The target was a PadR-family transcriptional regulator from Eubacteriales, and the sequence used may represent only one domain of it. The site was a largely helical surface with adjoining loops, including the stretch near the N-terminus.

Target sequence: MENSSPLTEALFYILLAVRTPNHGYGIIQDINEMTGGRVVLGPGTLYGAINSMLTKGWISLYSEDKESRKKKEYLLTKIGREIFEQEVNRLNELVENAKKMAEEKEMRKC

The binder was an antibody Fv, which began as: VH: QVQLVQSGAEVKKPGASVKVSCKAFGYTFTSNLIHWVRQAPGQGLEWVGWINPDDGETNYAQKFQGRVTMTRDTSISTAYMELSRLRSDDTAVYYCARLNARKGGLDIWGQGTMVTVSS VL: DIQMTQSPSSVSASVGDRVTIACRASESIIDDLNWYQQRPGKAPQLLIYAASSLHSGVPSRFSGSGSGTDFTLTINSLQPEDFATYYCQQIYPLPVTFGGGTKLEIK

The two are predicted to dock like this:
Amino acid sequence: MENSSPLTEALFYILLAVRTPNHGYGIIQDINEMTGGRVVLGPGTLYGAINSMLTKGWISLYSEDKESRKKKEYLLTKIGREIFEQEVNRLNELVENAKKMAEEKEMRKC
Amino acid sequence: QVQLVQSGAEVKKPGASVKVSCKAFGYTFTSNLIHWVRQAPGQGLEWVGWINPDDGETNYAQKFQGRVTMTRDTSISTAYMELSRLRSDDTAVYYCARLNARKGGLDIWGQGTMVTVSS
Amino acid sequence: DIQMTQSPSSVSASVGDRVTIACRASESIIDDLNWYQQRPGKAPQLLIYAASSLHSGVPSRFSGSGSGTDFTLTINSLQPEDFATYYCQQIYPLPVTFGGGTKLEIK
Repeated sequence: MENSSPLTEALFYILLAVRTPNHGYGIIQDINEMTGGRVVLGPGTLYGAINSMLTKGWISLYSEDKESRKKKEYLLTKIGREIFEQEVNRLNELVENAKKMAEEKEMRKC
Repeated sequence: QVQLVQSGAEVKKPGASVKVSCKAFGYTFTSNLIHWVRQAPGQGLEWVGWINPDDGETNYAQKFQGRVTMTRDTSISTAYMELSRLRSDDTAVYYCARLNARKGGLDIWGQGTMVTVSS
Repeated sequence: DIQMTQSPSSVSASVGDRVTIACRASESIIDDLNWYQQRPGKAPQLLIYAASSLHSGVPSRFSGSGSGTDFTLTINSLQPEDFATYYCQQIYPLPVTFGGGTKLEIK
């Protein structure tokens, strides 16, 4: 009932990529590397997500005193880490329930 | 129960400052942004800014930049908004509200603090 | 800054009526739009978040729709407790902005 909607895969990987300070291009590159090329973010999608996350307090501007967007770095906040951990817990529940169903089928084959 | 409780009404003269408090109950204070929103008598809602209670980061509407300071004391789960150089058009009810981090909506509001600025 | 324009500014309706309130953003905001209800003398209360998602405890007669720039709040089968002022709000980009409000009055 009060459970949150799932994070999109893009949001999930952006949160992972900013566990240490990271700038926009670095985030795109890290996600590409982490997923073996499967997840490729365009700059428009990335900065839309970044702006939403900044507004919700999930990430913060870490940057040293710089005015260029290309030099802005973003870092996960405590709020963002809690959101990420909630999603990991949700995913673990899904996996555990799938395993439970497989076990029930094996017991019936005897 | 989850709630935000604000300090009492204030009457100020033009040029003075006011500091409104907002104490959180029933949830982890540092887990959500606190927004401040004001409403002049008979008027709509106007966003003043927000604070992240965990690290103290703030964002203010341009209109209030230079006159507003938002702070917090995590040891007593309390956020503060101070508005300086008051003028009569600052007369309003000032609300604090918690942003639900997943929903992205202000799901818990304080009762409001009336600030009256009169000459 | 994004301007949020609500219409109408007020509406008179009877219990049982269907009421629709419009909110238009000056630029696309996808679906990060919230709706609030404010009863006289009370703080606002969240009704709808993410354009169409119902907040916990909000009656199902409330619904939100729209995306991009054009959004609506619909109240089906109006009840006495629904006579209030309704505000839309965009939450990003910063700064946060609200619509001017729509006062719903009993006819």

Residues are numbered sequentially along each chain, not by an antibody scheme, and binder residues are marked VH or VL. All structures and binding outcomes described here were computed, not measured. Each candidate was made from the template, meaning the best design up to that point, and compared with it.

## Candidate 1: VH Arg102 to Met

In CDR-H3, VH Arg102 hydrogen-bonded to the backbone of target Ser5 and lay against target Ile83. The calculation strongly disfavored Met, and the starting design remained the template. No reliable binding geometry emerged. Met kept a long, flexible side chain but could not donate a hydrogen bond from it, which probably mattered.

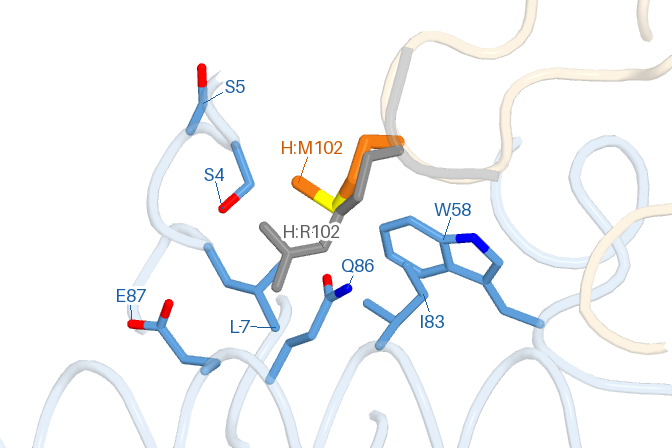
VH Arg102 (gray) to Met (orange), with target residues including Ser5, Trp58 and Ile83 in blue. Dashes in these pictures mark polar contacts in a single prediction; the discussion ignores those that don't recur across predictions.

## Candidate 2: VH Leu33 to Phe

VH Leu33, in CDR-H1, nestled against target Lys56, Gly57 and Ile79. Phe was heavily disfavored and was dropped. The Fv could not be placed with confidence, perhaps because a rigid ring was too large for a spot so near the target backbone.

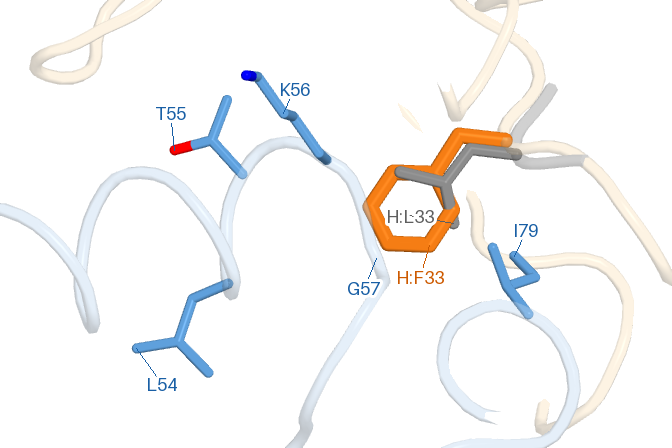
VH Leu33 to Phe, with target Lys56, Gly57 and Ile79.

## Candidate 3: VH Asp54 to Val

VH Asp54 of CDR-H2 rested against target Lys78. The substitution was disfavored by a wide margin, leaving the template unchanged. The modelled complex was uncertain. Although Asp had shown no salt bridge, its negative charge plausibly suited the neighboring lysine better than a branched hydrocarbon did.

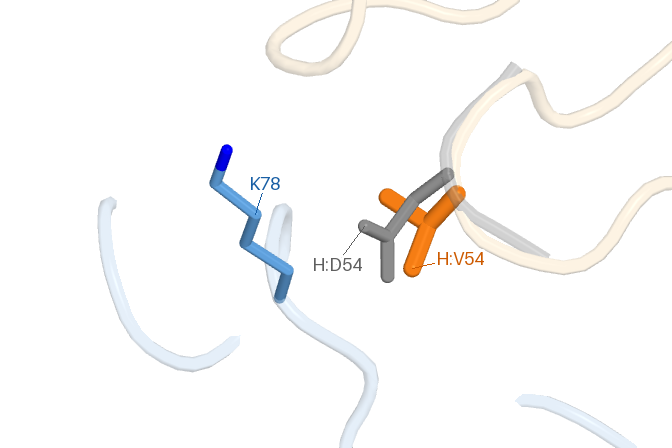
VH Asp54 to Val, laid onto the template's pose beside target Lys78.

## Candidate 4: VH Leu33 to Gln

Here a polar amide replaced the leucine touching target Lys56, Gly57 and Ile79. The calculation strongly disfavored it, so Leu stayed. There was no dependable pose to inspect. Taken with Phe, the result suggested that this position needed both moderate size and a nonpolar surface.

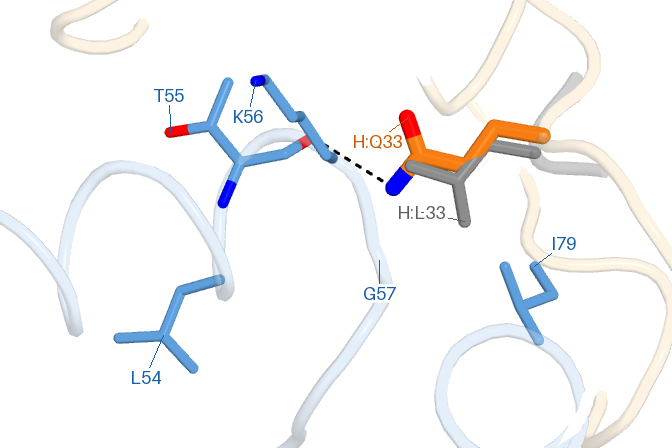
VH Leu33 to Gln, near target Lys56, Gly57 and Ile79.

## Candidate 5: VH Arg102 to Leu

This substitution put a branched aliphatic group where Arg had reached target Ser5 and Ile83. Leu was sharply disfavored and was not kept. Its contacts could not be established. In principle it could have packed beside the isoleucine, but it offered no polar group to the target backbone.

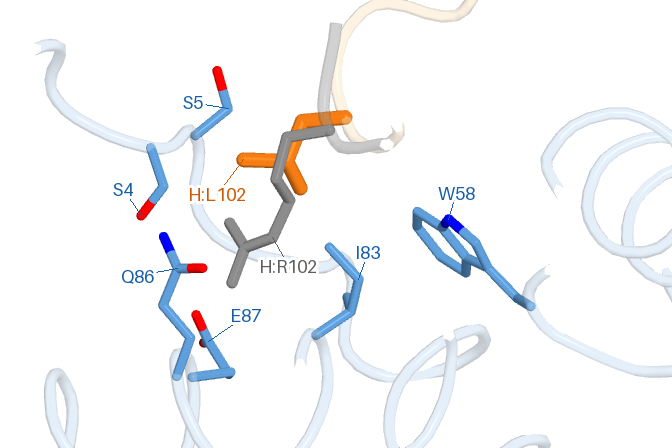
VH Arg102 to Leu, with target Ser5, Trp58 and Ile83.

## Candidate 6: VH Ala101 to Ser

VH Ala101, in CDR-H3, hydrogen-bonded through its backbone to target Trp58 and contacted target Ile83. Small as the change was, the calculation disfavored it heavily, and Ala was retained. The docking became unreliable, possibly because a hydroxyl was costly to bury against a nonpolar surface.

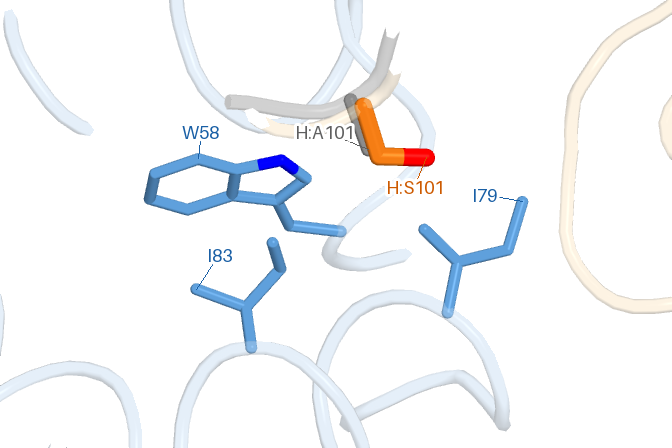
VH Ala101 to Ser, beside target Trp58, Ile79 and Ile83.

## Candidate 7: VH Arg102 to Tyr

An aromatic ring took the place of the arginine spanning target Ser5 and Ile83. Tyr was disfavored, though less severely than Met or Leu, and the template stood. Again no trustworthy arrangement was found. A flat side chain with a hydrogen-bond donor may have partly imitated the guanidinium group.

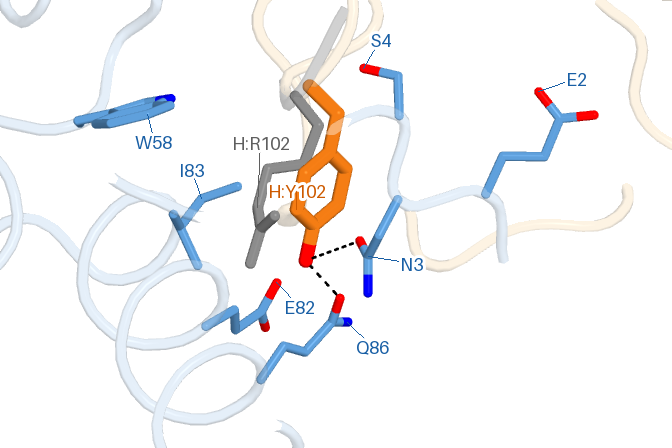
VH Arg102 to Tyr, with target residues including Ser4, Trp58 and Ile83.

## Candidate 8: VL Leu94 to Ser

VL Leu94 of CDR-L3 only grazed target Thr55. The calculation disfavored Ser, so Leu was kept. The binding mode was left unresolved, and the original light contact did little to explain the result.

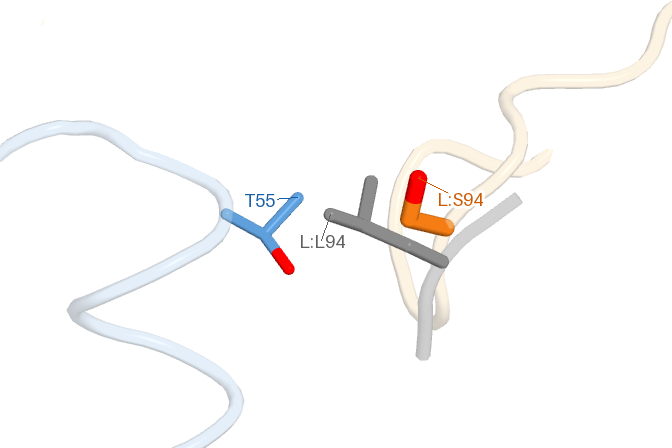
VL Leu94 to Ser, next to target Thr55.

## Candidate 9: VL Asp32 to Tyr

In CDR-L1, VL Asp32 made marginal contact with target Ser52 and Lys56. Tyr was strongly disfavored and was discarded. Without a credible pose, I could only infer that added bulk, or the loss of negative charge near the lysine, was responsible.

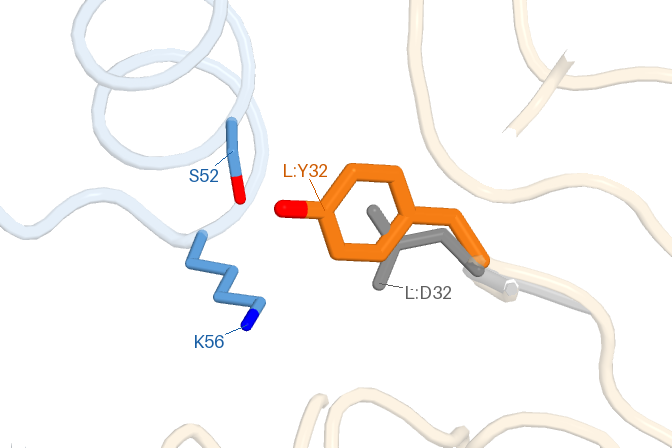
VL Asp32 to Tyr, laid onto the template's pose with target Ser52 and Lys56.

## Candidate 10: VL Ile91 to Val

VL Ile91, in CDR-L3, sat against target Thr55. Val was favored by the calculation, and this candidate became the template. The shorter side chain only brushed that threonine, so tighter packing there was not the explanation. Removing a carbon may have given the surrounding loop room to settle.

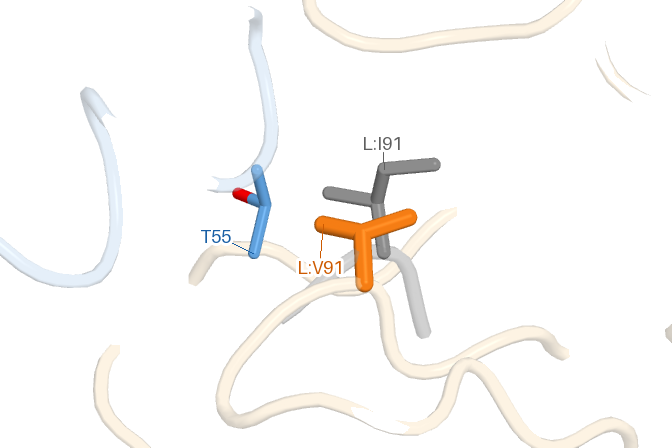
VL Ile91 to Val, beside target Thr55.

## Candidate 11: VL His55 to Gln

VL His55 lay in CDR-L2 and had no persistent contact with the target. The calculation strongly favored Gln, which joined VL Val91 in the template.

Gln made no lasting contact either, but interactions appeared elsewhere. VH Trp50 hydrogen-bonded to the backbone of target Thr55, VL Asp32 formed a salt bridge with target Lys56, and VL Tyr92 packed against target Gly48. The effect was presumably indirect, perhaps through loop positioning or VH–VL pairing, though the contacts did not reveal how.

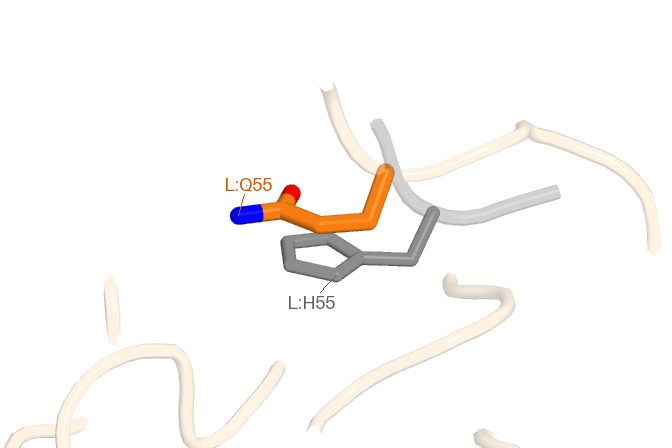
VL His55 to Gln, with no target residue close enough to be drawn.

## Candidate 12: VH Trp50 to Thr

VH Trp50 of CDR-H2 now donated a hydrogen bond to the backbone of target Thr55. Thr was disfavored by a large margin, and Trp stayed. The new residue had no stable hold on the target, and a main-chain hydrogen bond between VL Tyr92 and target Ser52 also disappeared. Thr was probably too short to stand in for the indole, which may also have braced CDR-L3.

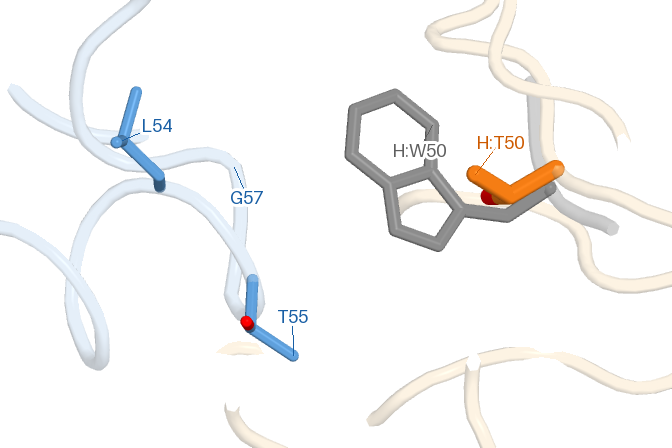
VH Trp50 to Thr, with target Leu54, Thr55 and Gly57.

## Candidate 13: VH Arg102 to Lys

In this template, VH Arg102 hydrogen-bonded to the backbone of target Ser5 and Pro6 and packed among target Ser4, Leu7, Trp58 and Ile83. The calculation heavily disfavored Lys, and it was not carried forward.

Lys touched only target Ser4 and Ile83. The backbone hydrogen bonds were gone, as was a salt bridge from neighboring VH Lys103 to target Glu2. Positive charge alone was apparently insufficient. Together with Met, Leu and Tyr, this pointed to the guanidinium group, which combines a flat packing face with several donors.

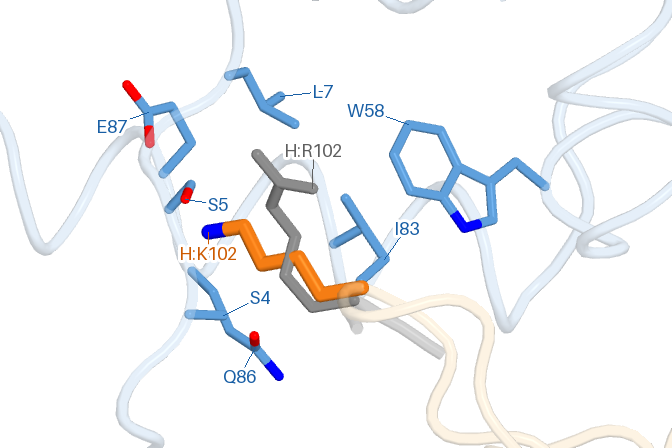
VH Arg102 to Lys, among target Ser4, Ser5, Leu7, Trp58 and Ile83.

## Candidate 14: VH Ser31 to Leu

VH Ser31, in CDR-H1, hydrogen-bonded to target Glu82. Leu was strongly disfavored, so the template kept Ser.

Leu traded that bond for packing against target Lys78 and Glu82. VL Tyr92 gained a hydrogen bond to target Asn51, but VH Trp50 and VH Arg102 lost theirs to the backbone of target Thr55 and Pro6, respectively, and VH Ala101 no longer packed against target Ile83. The larger side chain seemed to have shifted the Fv on the site.

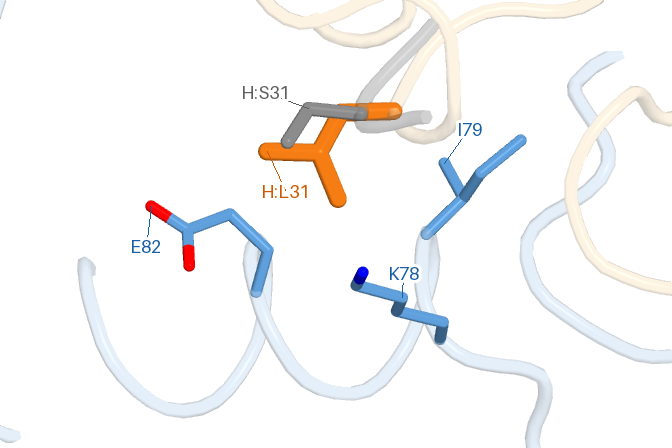
VH Ser31 to Leu, with target Lys78, Ile79 and Glu82.

## Candidate 15: VL Pro93 to Met

VL Pro93 of CDR-L3 made only glancing contact with target Thr55. The calculation favored Met, and it entered the template. The new residue hydrogen-bonded to that threonine through its backbone. Proline lacks an amide hydrogen and restricts the main chain, so the gain may have owed more to removing Pro than to adding Met, although no other replacement tested this.

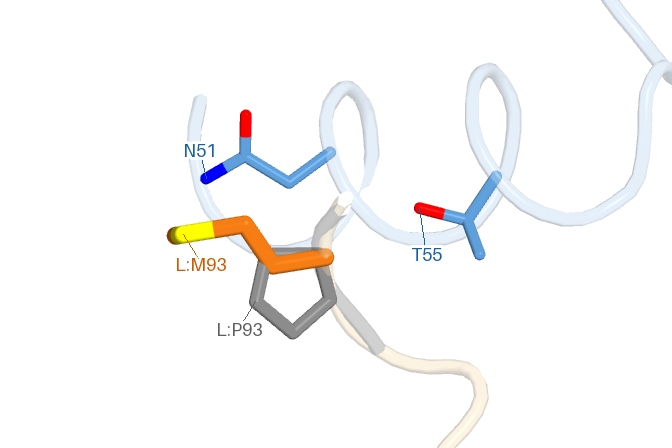
VL Pro93 to Met, near target Asn51 and Thr55.

## Candidate 16: VL Tyr49 to Asn

The framework residue VL Tyr49 lightly touched target Asn3. Asn was neither favored nor disfavored to any clear degree, and Tyr was left in place. The smaller residue made no consistent contact, suggesting that this peripheral interaction had contributed little.

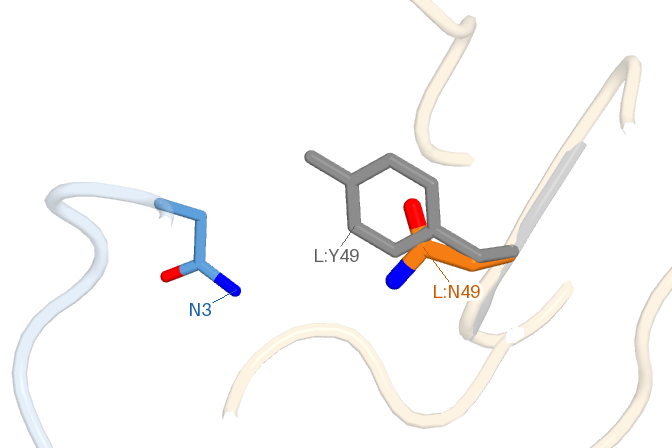
VL Tyr49 to Asn, with target Asn3.

## The final design and what the target wanted

The best design carried VL Ile91 to Val, VL His55 to Gln and VL Pro93 to Met. The calculation strongly favored it over the start, and its interface was predicted with confidence.

Final sequence: VH: QVQLVQSGAEVKKPGASVKVSCKAFGYTFTSNLIHWVRQAPGQGLEWVGWINPDDGETNYAQKFQGRVTMTRDTSISTAYMELSRLRSDDTAVYYCARLNARKGGLDIWGQGTMVTVSS VL: DIQMTQSPSSVSASVGDRVTIACRASESIIDDLNWYQQRPGKAPQLLIYAASSLQSGVPSRFSGSGSGTDFTLTINSLQPEDFATYYCQQVYMLPVTFGGGTKLEIK

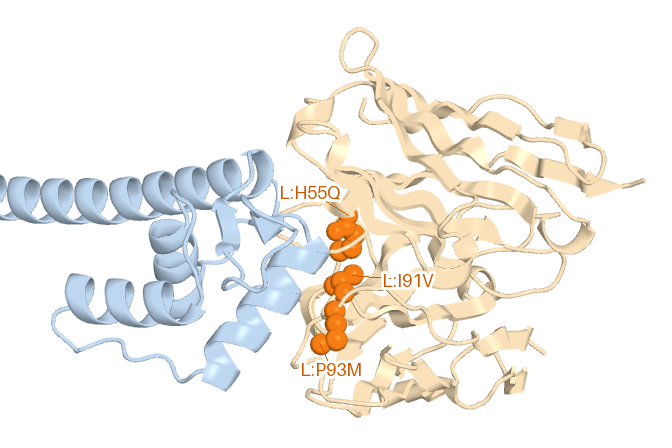
The final complex, with the target pale blue, the binder pale orange and the side chains that differ from the start as orange spheres.

In VH, the predictions favored keeping Arg102 to engage the target's N-terminal backbone, Trp58 and Ile83, with a small, nonpolar Ala101 beside it. They also favored a medium aliphatic side chain at VH 33, Trp at VH 50 to reach the backbone of target Thr55, a small hydrogen-bonding residue at VH 31 facing target Glu82, and Asp at VH 54 near target Lys78.

In VL, they favored Asp32 opposite target Lys56, and a CDR-L3 whose backbone could hydrogen-bond to target Ser52 and Thr55, with Val at VL 91, Met in place of Pro at VL 93 and Leu retained at VL 94. Gln at VL 55 was preferred despite lying outside the contact surface.

The substitutions to avoid, by these predictions, were those that replaced the VH arginine, even with Lys, shortened VH Trp50, added bulk in CDR-H1, put polar groups at the nonpolar contacts, or removed the acidic residues beside the target's lysines.